Client: The target is harmonin, specifically its PDZ domain, from cattle; harmonin is a scaffold protein best known for its role in the sensory hair cells of the inner ear. Target sequence: DVRLLRVKKEGALDLALEGGVDSPIGKVVVSAVYEGGAAERHGGIVKGDEIMAINGKIVTDYTLAEAEAALQKAWNQGDWIDLVV
The binder is a nanobody of 118 residues. Starting binder: QVQLQESGGGLVQPGGSLRLSCIASGRTSSIALAGWFRQVPGKERTFVSGIRWDTGTTYYVNSVKGRFTISRDRAKNTVYLQMNSLKPEDTAVYYCAALLDGERENYWGQGTQVTVSS

Modelled complex:
Amino acid sequence: DVRLLRVKKEGALDLALEGGVDSPIGKVVVSAVYEGGAAERHGGIVKGDEIMAINGKIVTDYTLAEAEAALQKAWNQGDWIDLVV
Amino acid sequence: QVQLQESGGGLVQPGGSLRLSCIASGRTSSIALAGWFRQVPGKERTFVSGIRWDTGTTYYVNSVKGRFTISRDRAKNTVYLQMNSLKPEDTAVYYCAALLDGERENYWGQGTQVTVSS
């Protein structure tokens, strides 16, 4: 289940998150992988996956807003992002 | 294709130390990420620590920060996990994983047992 992923930067990421430590879910999970985006083209990310790390930062205790900000920041840098899901 | 072989597991008392090694062979020039995971029988495998192959940037789950250190030797195609201040809850089979650049699936070793018990 848990694994290392690298998503190549091609167009928009199109990966939606939900949850966060500030929610009943208590963890950051993928809520959708939108058609046509980099996350879908990667193919290794599915709805329901927990996001554990983004570019080396552990996000398991993040609020949804913090996790979304971390993901955006990571996507704005470099040619890819590294995830632990 | 890459093959991973772990070693270094064993039985140790609480507070003790172990050093795990994972030797990669095959198409090792393409390794992008490597890491350690662990699994207790009957439970899902969980992430422990990771390292970016090119920069050496390290990742640790909170439960092991300050106690475990991941490192790699690019010349030997080896990733290490130094485990200090071991606790009974660290007992698990430890797996090495690698992600090659451009690939989606991880490669996995066979696992090495770590048992922390009085």
């Amino acid at each position: 289940d848990v694994r290392l992923l690298r998503v190549k930067k091609e167009g928009a990421l199109d990966l939606a998150l939900e949850g966060g430590v500030d929610s009943p879910i208590g963890k950051v999970v993928v809520s959708a992988v939108y058609e046509g985006g980099a996350a879908e083209r990667h193919g290794g990310i599915v709805k329901g996956d927990e996001i554990m790390a983004i570019n080396g930062k552990i996000v398991t205790d993040y609020t949804l807003a913090e996790a979304e900000a971390a993901l955006q920041k990571a996507w704005n840098q470099g040619d890819w992002i590294d995830l632990v899901v | 294709q890459v093959q991973l072989q772990e070693s270094g597991g064993g039985l140790v008392q609480p507070g003790g130390s172990l050093r795990l090694s994972c030797i990669a062979s095959g198409r090792t020039s393409s390794i992008a990420l490597a890491g350690w995971f662990r699994q207790v029988p009957g439970k899902e495998r969980t992430f422990v620590s990771g390292i970016r192959w090119d920069t050496g940037t390290t990742y640790y789950v909170n439960s092991v920060k300050g106690r475990f250190t991941i490192s790699r030797d690019r010349a030997k195609n080896t990733v290490y996990l130094q485990m200090n201040s071991l606790k009974p809850e660290d007992t698990a089979v430890y797996y090495c994983a690698a992600l090659l650049d451009g690939e989606r699936e991880n490669y996995w070793g066979q696992g090495t047992q770590v048992t922390v018990s009085s």
What does the site look like?

Consultant: Numbering is sequential along each chain, not an antibody scheme. The target's strand residues Arg3, Leu4, Leu5 and Arg6 run through the middle of the site, with Asp82 and Val84 on another strand. Loop residues Val2, Gly43, Asn55, Gly56 and Ile58 surround them, along with His42 at a helix. So the surface mixes greasy patches, exposed backbone and charges of both signs.

Client: And how does the starting binder sit on it?

Consultant: In CDR3, the binder's Leu99 rests on Leu4, Leu5 and Arg6, Asn106 packs against Arg3 and Leu4 while its side chain hydrogen-bonds to the backbone of Leu4, and Arg104 does much the same at His42 and Gly43. Leu33 in CDR1 covers Leu4 and Asp82. In CDR2, Arg52 lies near both Arg6 and Asp82, and Tyr59 sits on Asn55 and Gly56. Framework residues Phe37, Arg45 and Phe47 add contacts at the edges. These structures and all the outcomes below are computed, not measured, so real binding could behave differently.

Client: Start with CDR2 and CDR3 together. How does T57N+E105K affect the thermodynamic favourability of binding?

Consultant: It goes up, by prediction, so this mutant becomes the incumbent. The contacts don't say why: neither Thr57 nor Glu105 steadily touches the target, and neither do Asn57 and Lys105. Nor can the gain be assigned to one change, since the two are made together.

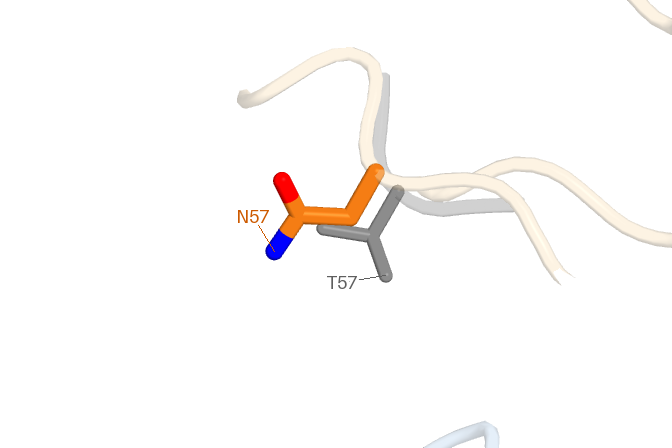
T57N in close-up, with the old side chain gray and the new one orange; no target residue is close enough to be drawn in blue. Dashes in these pictures mark polar contacts in a single prediction; the description keeps to bonds found in a majority of the models.

Client: On that incumbent, would ordering L99D give me a better binder than I have now?

Consultant: No, a much worse binder is predicted, and the incumbent stays. Leu99 in CDR3 packs on the target's Leu4, Leu5 and Arg6. With Asp99, the model no longer settles on a reliable placement. A likely reason is that a charged side chain is a poor partner for the two leucines, even with Arg6 nearby.

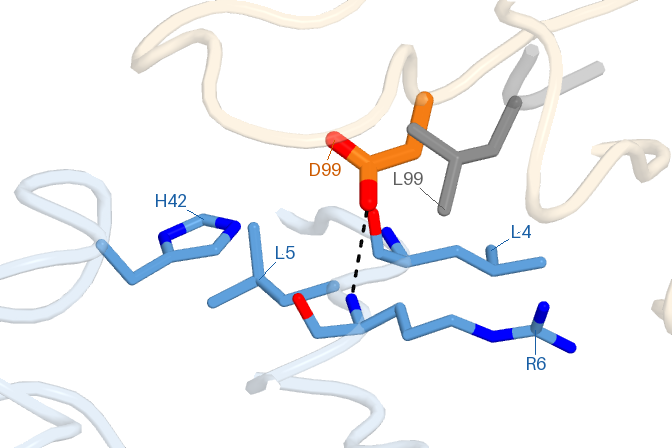
L99D in close-up, with the target's Leu4, Leu5, Arg6 and His42.

Client: In CDR1, does A32Y+A34R sacrifice binding strength?

Consultant: Yes, a great deal of predicted strength is sacrificed, and the incumbent is kept. Ala32 only grazes the target's Arg6, and Ala34 only grazes Leu4. Once they become Tyr and Arg, no dependable pose emerges. Two large side chains replacing two tiny ones may simply be too bulky here, though the mutant can't show which change does the damage.

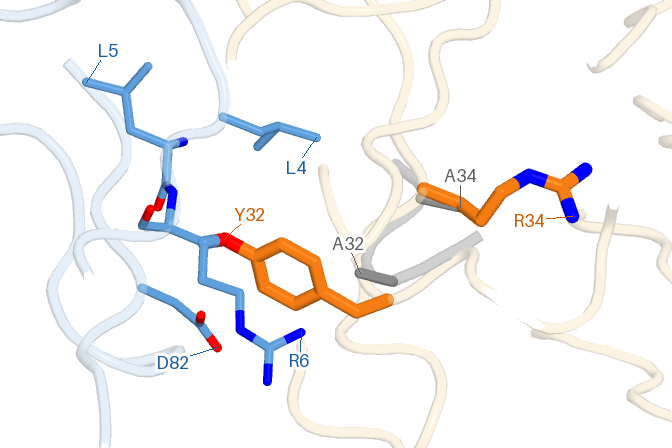
A32Y and A34R in close-up, with the target's Leu4, Leu5, Arg6 and Asp82.

Client: Back to position 99. Tell me plainly whether L99W helps or harms the binder's binding.

Consultant: It harms it, and severely, according to the model; the incumbent is unchanged. Leu99's packing on Leu4, Leu5 and Arg6 is again replaced by an interface the model can't place with confidence. Trp is hydrophobic, unlike Asp, so greasiness alone doesn't seem to be enough. Its much larger size is the probable problem.

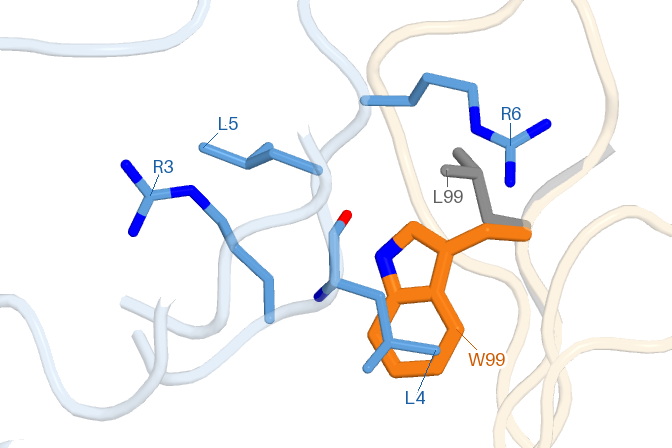
L99W laid onto the earlier design's pose, with the target's Arg3, Leu4, Leu5 and Arg6.

Client: In CDR2, how does R52I affect the thermodynamic favourability of binding?

Consultant: It goes up in the prediction, and R52I joins T57N+E105K in the incumbent. Arg52 has a salt bridge with the target's Asp82 and a hydrogen bond to Asn55, but it also sits close to Arg6, which carries the same charge. Ile52 makes only light contact with Arg6 and Asp82. Meanwhile, the binder's Tyr59 gains packing on Ala53 and Val84. Perhaps relief from the clash of like charges outweighs the lost polar bonds.

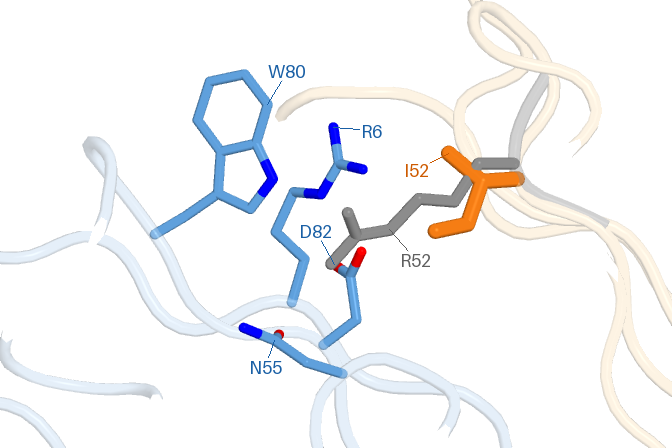
R52I in close-up, with the target's Arg6, Asn55, Trp80 and Asp82.

Client: Would ordering L33I+N106L give me a better binder than I have now?

Consultant: No, the model expects a far worse binder, and the incumbent stands. Leu33 packs on the target's Leu4 and Asp82. Asn106 packs on Arg3 and Leu4, and its side chain hydrogen-bonds to Leu4's backbone. The mutant yields no trustworthy pose. Leu106 can't make that side-chain hydrogen bond, which may contribute, but the pair doesn't reveal each change's share.

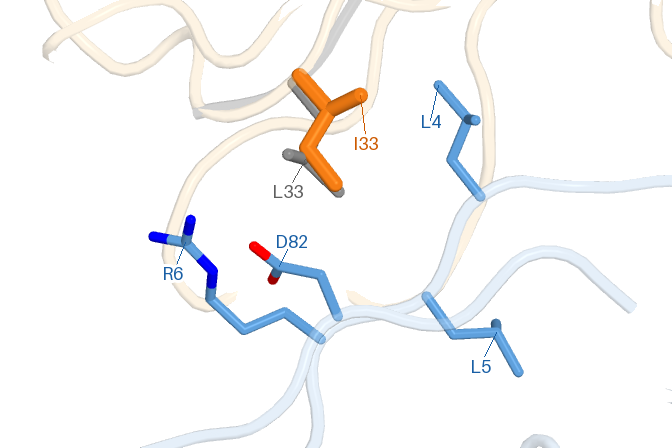
L33I laid onto the earlier design's pose, with the target's Leu4, Leu5, Arg6 and Asp82.

Client: Does Y59L+L99V sacrifice binding strength?

Consultant: Yes, heavily, by prediction, and the incumbent remains. Tyr59 in CDR2 packs on the target's Ala53, Gly56 and Val84, while Leu99 in CDR3 covers Leu4, Leu5 and Arg6. With Leu59 and Val99, the modelled interface is no longer well defined. Both new side chains are smaller, so lost packing is a reasonable guess, but the two effects can't be separated.

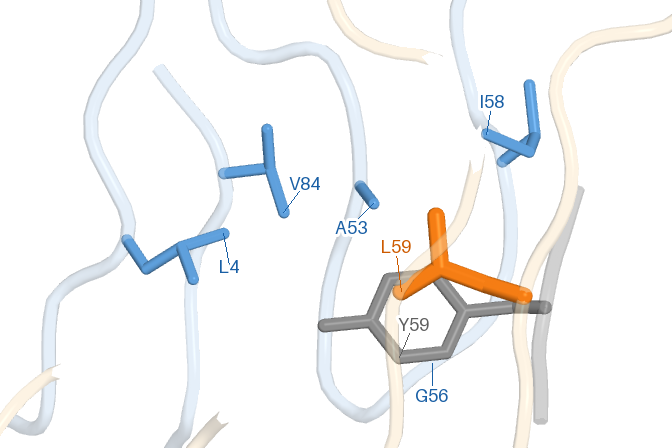
Y59L in close-up, with the target's Leu4, Ala53, Gly56, Ile58 and Val84.

Client: Tell me plainly whether G35S, in CDR1, helps or harms the binder's binding.

Consultant: It harms it badly in the computation, so the incumbent holds. Gly35 has only a slight contact with the target's Leu4, and with Ser35 the model loses confidence in how the binder sits. There is little contact to lose, so the contacts explain this poorly. One possibility is that there is no room for even a small side chain.

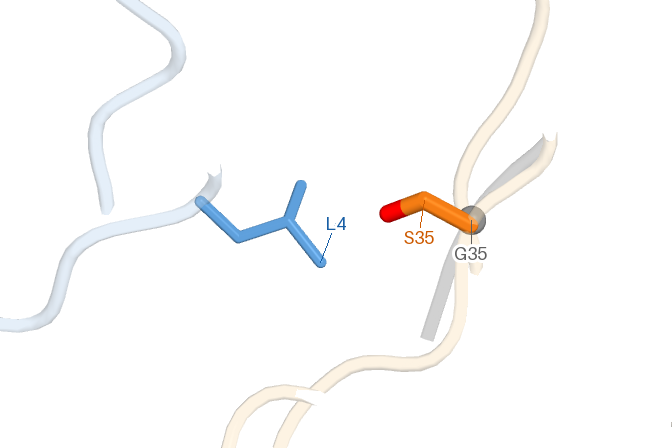
G35S laid onto the earlier design's pose, with the target's Leu4.

Client: Now position 106 by itself. How does N106V affect the thermodynamic favourability of binding?

Consultant: It goes down sharply, the model predicts, and the incumbent is retained. Asn106 offers packing on Arg3 and Leu4 plus a side-chain hydrogen bond to Leu4's backbone. Val106 leaves the binder without a convincing pose. Val has no polar group to replace that hydrogen bond, which is the likeliest reason.

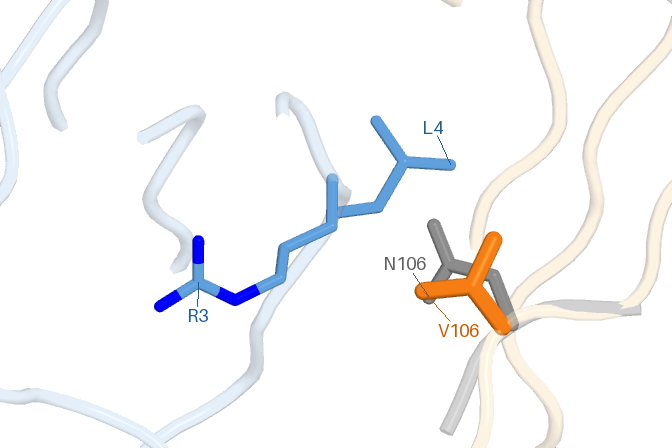
N106V laid onto the earlier design's pose, with the target's Arg3 and Leu4.

Client: Would ordering W53L+T55S, both in CDR2, give me a better binder than I have now?

Consultant: Yes, a better binder is predicted, and both changes enter the incumbent. Neither position has steady contact with the target before or after. What does appear is a salt bridge elsewhere, between the binder's Asp101 in CDR3 and the target's Arg6. That may account for some of the gain, but the contacts don't show how these changes bring it about, or which one matters.

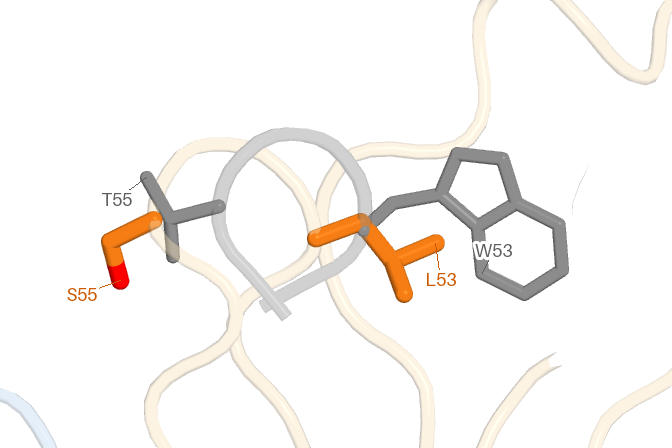
W53L and T55S in close-up; no target residue is close enough to be drawn.

Client: Does D54R sacrifice binding strength?

Consultant: Yes, some predicted strength is sacrificed, though the loss is smaller than the severe ones above. The incumbent stays. In CDR2, Asp54 forms a salt bridge with the target's Arg6; Arg54 packs on Trp80 instead. The change trades an attraction to Arg6 for a like charge, and the new packing apparently doesn't compensate.

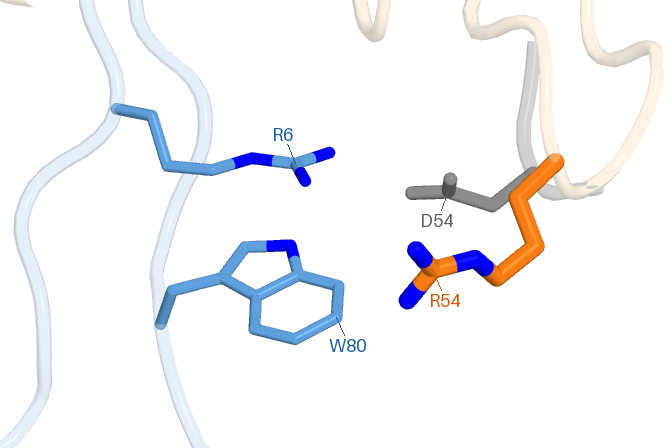
D54R in close-up, with the target's Arg6 and Trp80.

Client: Tell me plainly whether N106Q helps or harms the binder's binding.

Consultant: It harms it, by a wide margin in the prediction, and the incumbent is unaltered. Gln106 has no steady contact with the target, so the packing on Arg3 and Leu4 and the hydrogen bond to Leu4's backbone both vanish. The binder's Arg104 also loses its packing on His42. Gln has the same polar group as Asn on a longer side chain, so the added length is the probable culprit.

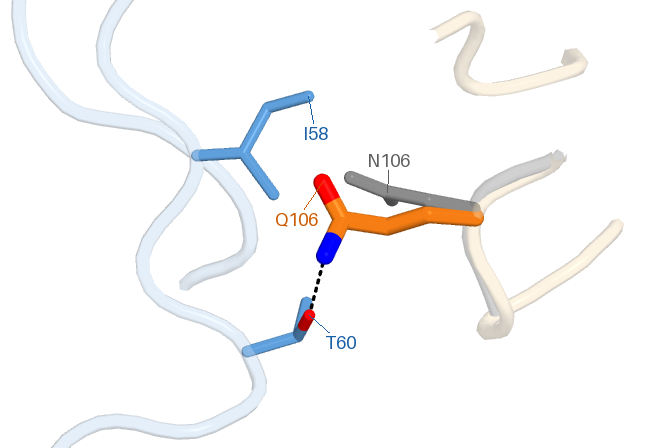
N106Q, with the old binder laid onto the new pose, and the target's Ile58 and Thr60.

Client: How does D54P+N106G affect the thermodynamic favourability of binding?

Consultant: It goes down steeply, by the model's estimate; the incumbent remains. Asp54 has its salt bridge with the target's Arg6, and Asn106 its packing and hydrogen bond at Leu4. Neither Pro54 nor Gly106 can supply the lost interaction, and no firm pose results. That fits the loss, but doesn't divide it between the changes.

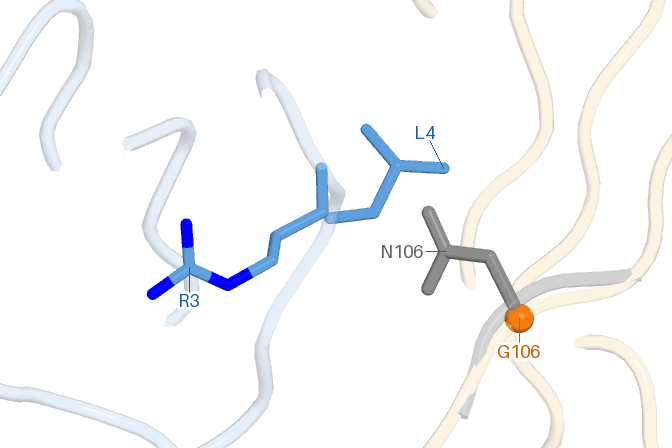
N106G laid onto the earlier design's pose, with the target's Arg3 and Leu4.

Client: Would ordering L33F+Y59T give me a better binder than I have now?

Consultant: No, a far worse binder is expected, and the incumbent is kept. Leu33 packs on the target's Leu4 and Asp82, while Tyr59 now covers Ala53, Gly56, Ile58 and Val84. With Phe33 and Thr59, the model can't fix the interface. Thr lacks Tyr's broad aromatic ring, so lost cover around position 59 is plausible, but Phe33 could be at fault as well.

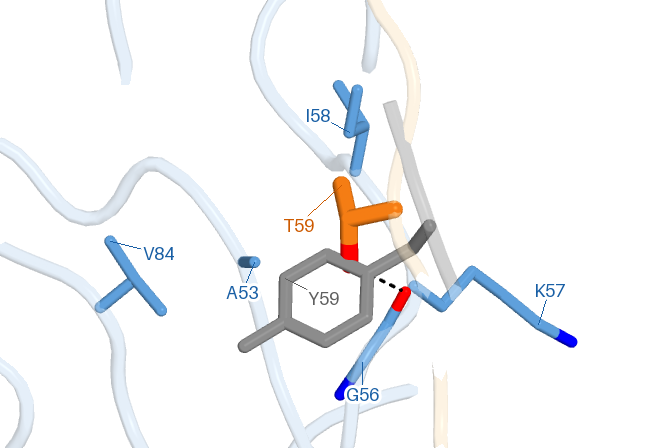
Y59T in close-up, with the target's Ala53, Gly56, Lys57, Ile58 and Val84.

Client: Leu106 has only been seen alongside L33I. Does N106L alone sacrifice binding strength?

Consultant: Yes, and on a large scale, the model predicts. The incumbent is untouched. Asn106's packing on Arg3 and Leu4 and its hydrogen bond to Leu4's backbone give way to an uncertain placement. Leu is close to Asn in size but can't form hydrogen bonds through its side chain, so polarity seems to matter here. L33I alone is still unjudged.

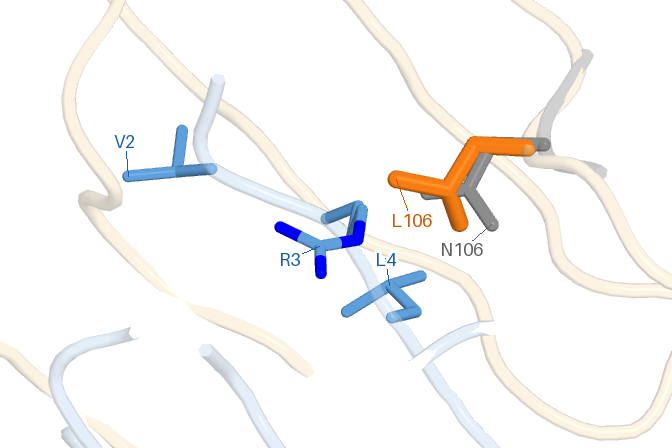
N106L laid onto the earlier design's pose, with the target's Val2, Arg3 and Leu4.

Client: Tell me plainly whether Y59F helps or harms the binder's binding.

Consultant: Neither, really: predicted binding is about the same, and the incumbent keeps Tyr59. Phe59 still packs on the target's Ala53, Gly56 and Val84, losing only the contact with Ile58. The two side chains differ by one hydroxyl, so the aromatic ring probably does most of the work.

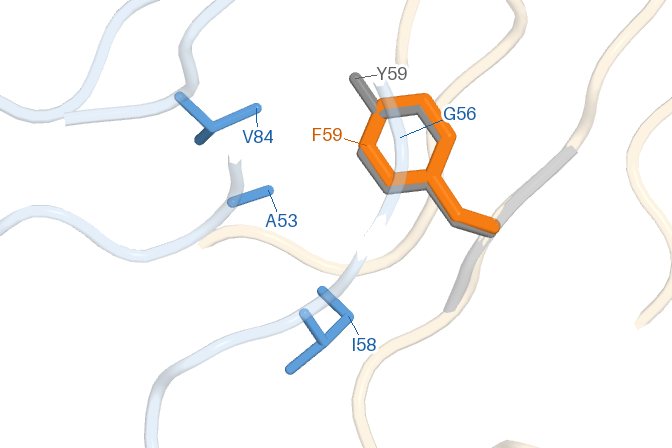
Y59F in close-up, with the target's Ala53, Gly56, Ile58 and Val84.

Client: How does I52V+N106V affect the thermodynamic favourability of binding?

Consultant: It goes down a long way in the prediction, leaving the incumbent in place. Ile52 packs on the target's Asn55, and Asn106 holds Arg3 and Leu4. The mutant gives no clear pose. N106V is also predicted to be very harmful alone, on an earlier incumbent, so it may be enough to explain this. The effect of I52V stays hidden.

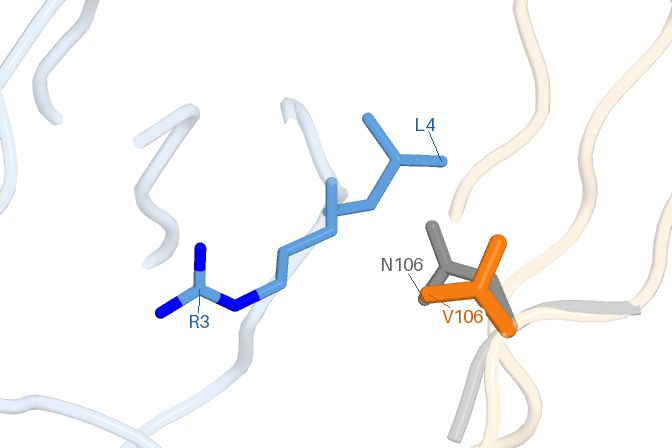
N106V laid onto the earlier design's pose, with the target's Arg3 and Leu4.

Client: Would ordering N106D give me a better binder than I have now?

Consultant: No, a worse binder by prediction, though not drastically so, and the incumbent stays. Asp106 keeps the hydrogen bond to Leu4's backbone and the packing on Arg3, but loses its packing on Leu4. Elsewhere, Leu99 lets go of Leu4 and Asp101 loses its salt bridge with Arg6. New contacts from the binder's Phe37 to Val84, Ala97 to Leu4 and Trp108 to Val2 don't seem to make up for this. Asp is close to Asn in size and keeps the hydrogen bond, which may be why the loss is milder.

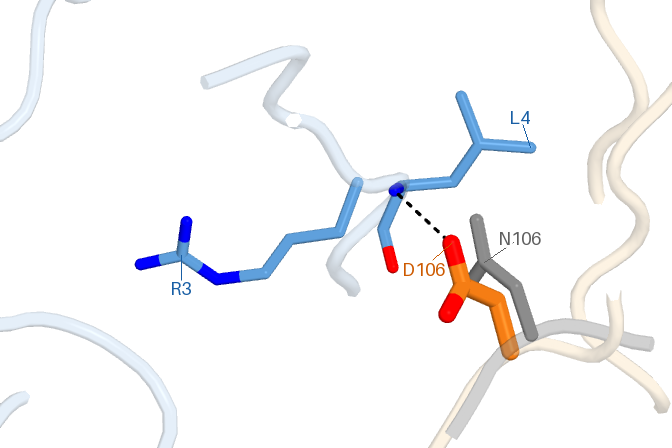
N106D in close-up, with the target's Arg3 and Leu4.

Client: Does L33Y+R104Q sacrifice binding strength?

Consultant: Yes, very much so in the model, and the incumbent survives. Leu33 packs on the target's Leu4 and Asp82. Arg104's side chain hydrogen-bonds to the backbone of His42 and Gly43 and packs on both, plus Gly44. With Tyr33 and Gln104, the pose is no longer reliable. Gln is shorter than Arg and uncharged, so it may hold that loop less well, but Tyr33 could equally be to blame.

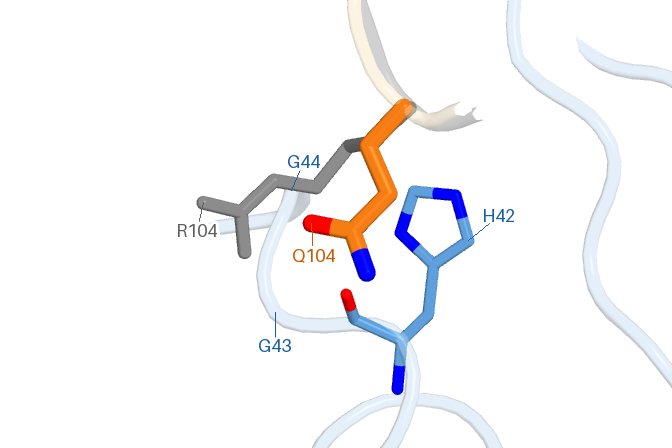
R104Q laid onto the earlier design's pose, with the target's His42, Gly43 and Gly44.

Client: So which design is the overall best?

Consultant: The incumbent carrying T57N+E105K, R52I and W53L+T55S. It is predicted to bind far better than the starting binder, with a confidently modelled interface. Final sequence: QVQLQESGGGLVQPGGSLRLSCIASGRTSSIALAGWFRQVPGKERTFVSGIILDSGNTYYVNSVKGRFTISRDRAKNTVYLQMNSLKPEDTAVYYCAALLDGERKNYWGQGTQVTVSS

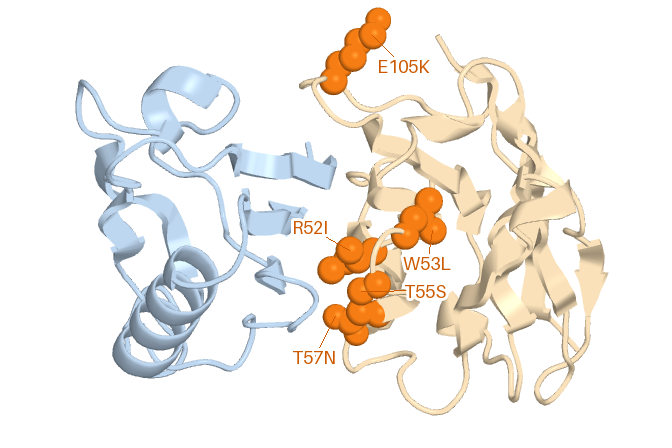
The whole final complex, with the target pale blue, the binder pale orange, and the side chains that differ from the start shown as orange spheres.

Client: What does this target want from a binder?

Consultant: The predictions favor a medium-sized greasy side chain at position 99, over Leu4, Leu5 and Arg6. Leu fits, while Asp and Trp each fail alone. Position 106 favors Asn, which combines packing with a hydrogen bond to Leu4's backbone. Val, Leu and Gln are all far worse there, and Asp is a milder step down.

Position 59 favors an aromatic ring against Ala53, Gly56 and Val84, with Tyr and Phe about equal. Leu and Thr appear only in failed pairs, so the case against them is weaker.

Around Arg6, the predictions favor a negative charge at position 54 and disfavor a positive one; Asp101 can also pair with Arg6. At position 52, uncharged Ile is preferred to Arg.

Leu33 and Arg104 look worth keeping for their contacts with Leu4 and Asp82, and with the His42 to Gly44 stretch. Their replacements are tested only in pairs, so that advice is tentative. Gly35 is best left alone, and bulk at positions 32 and 34 is a risk, though those two are changed only together.

Finally, positions without steady contact still matter: the changes at 53, 55, 57 and 105 come in two pairs, both predicted to improve binding, for reasons the contacts leave largely open.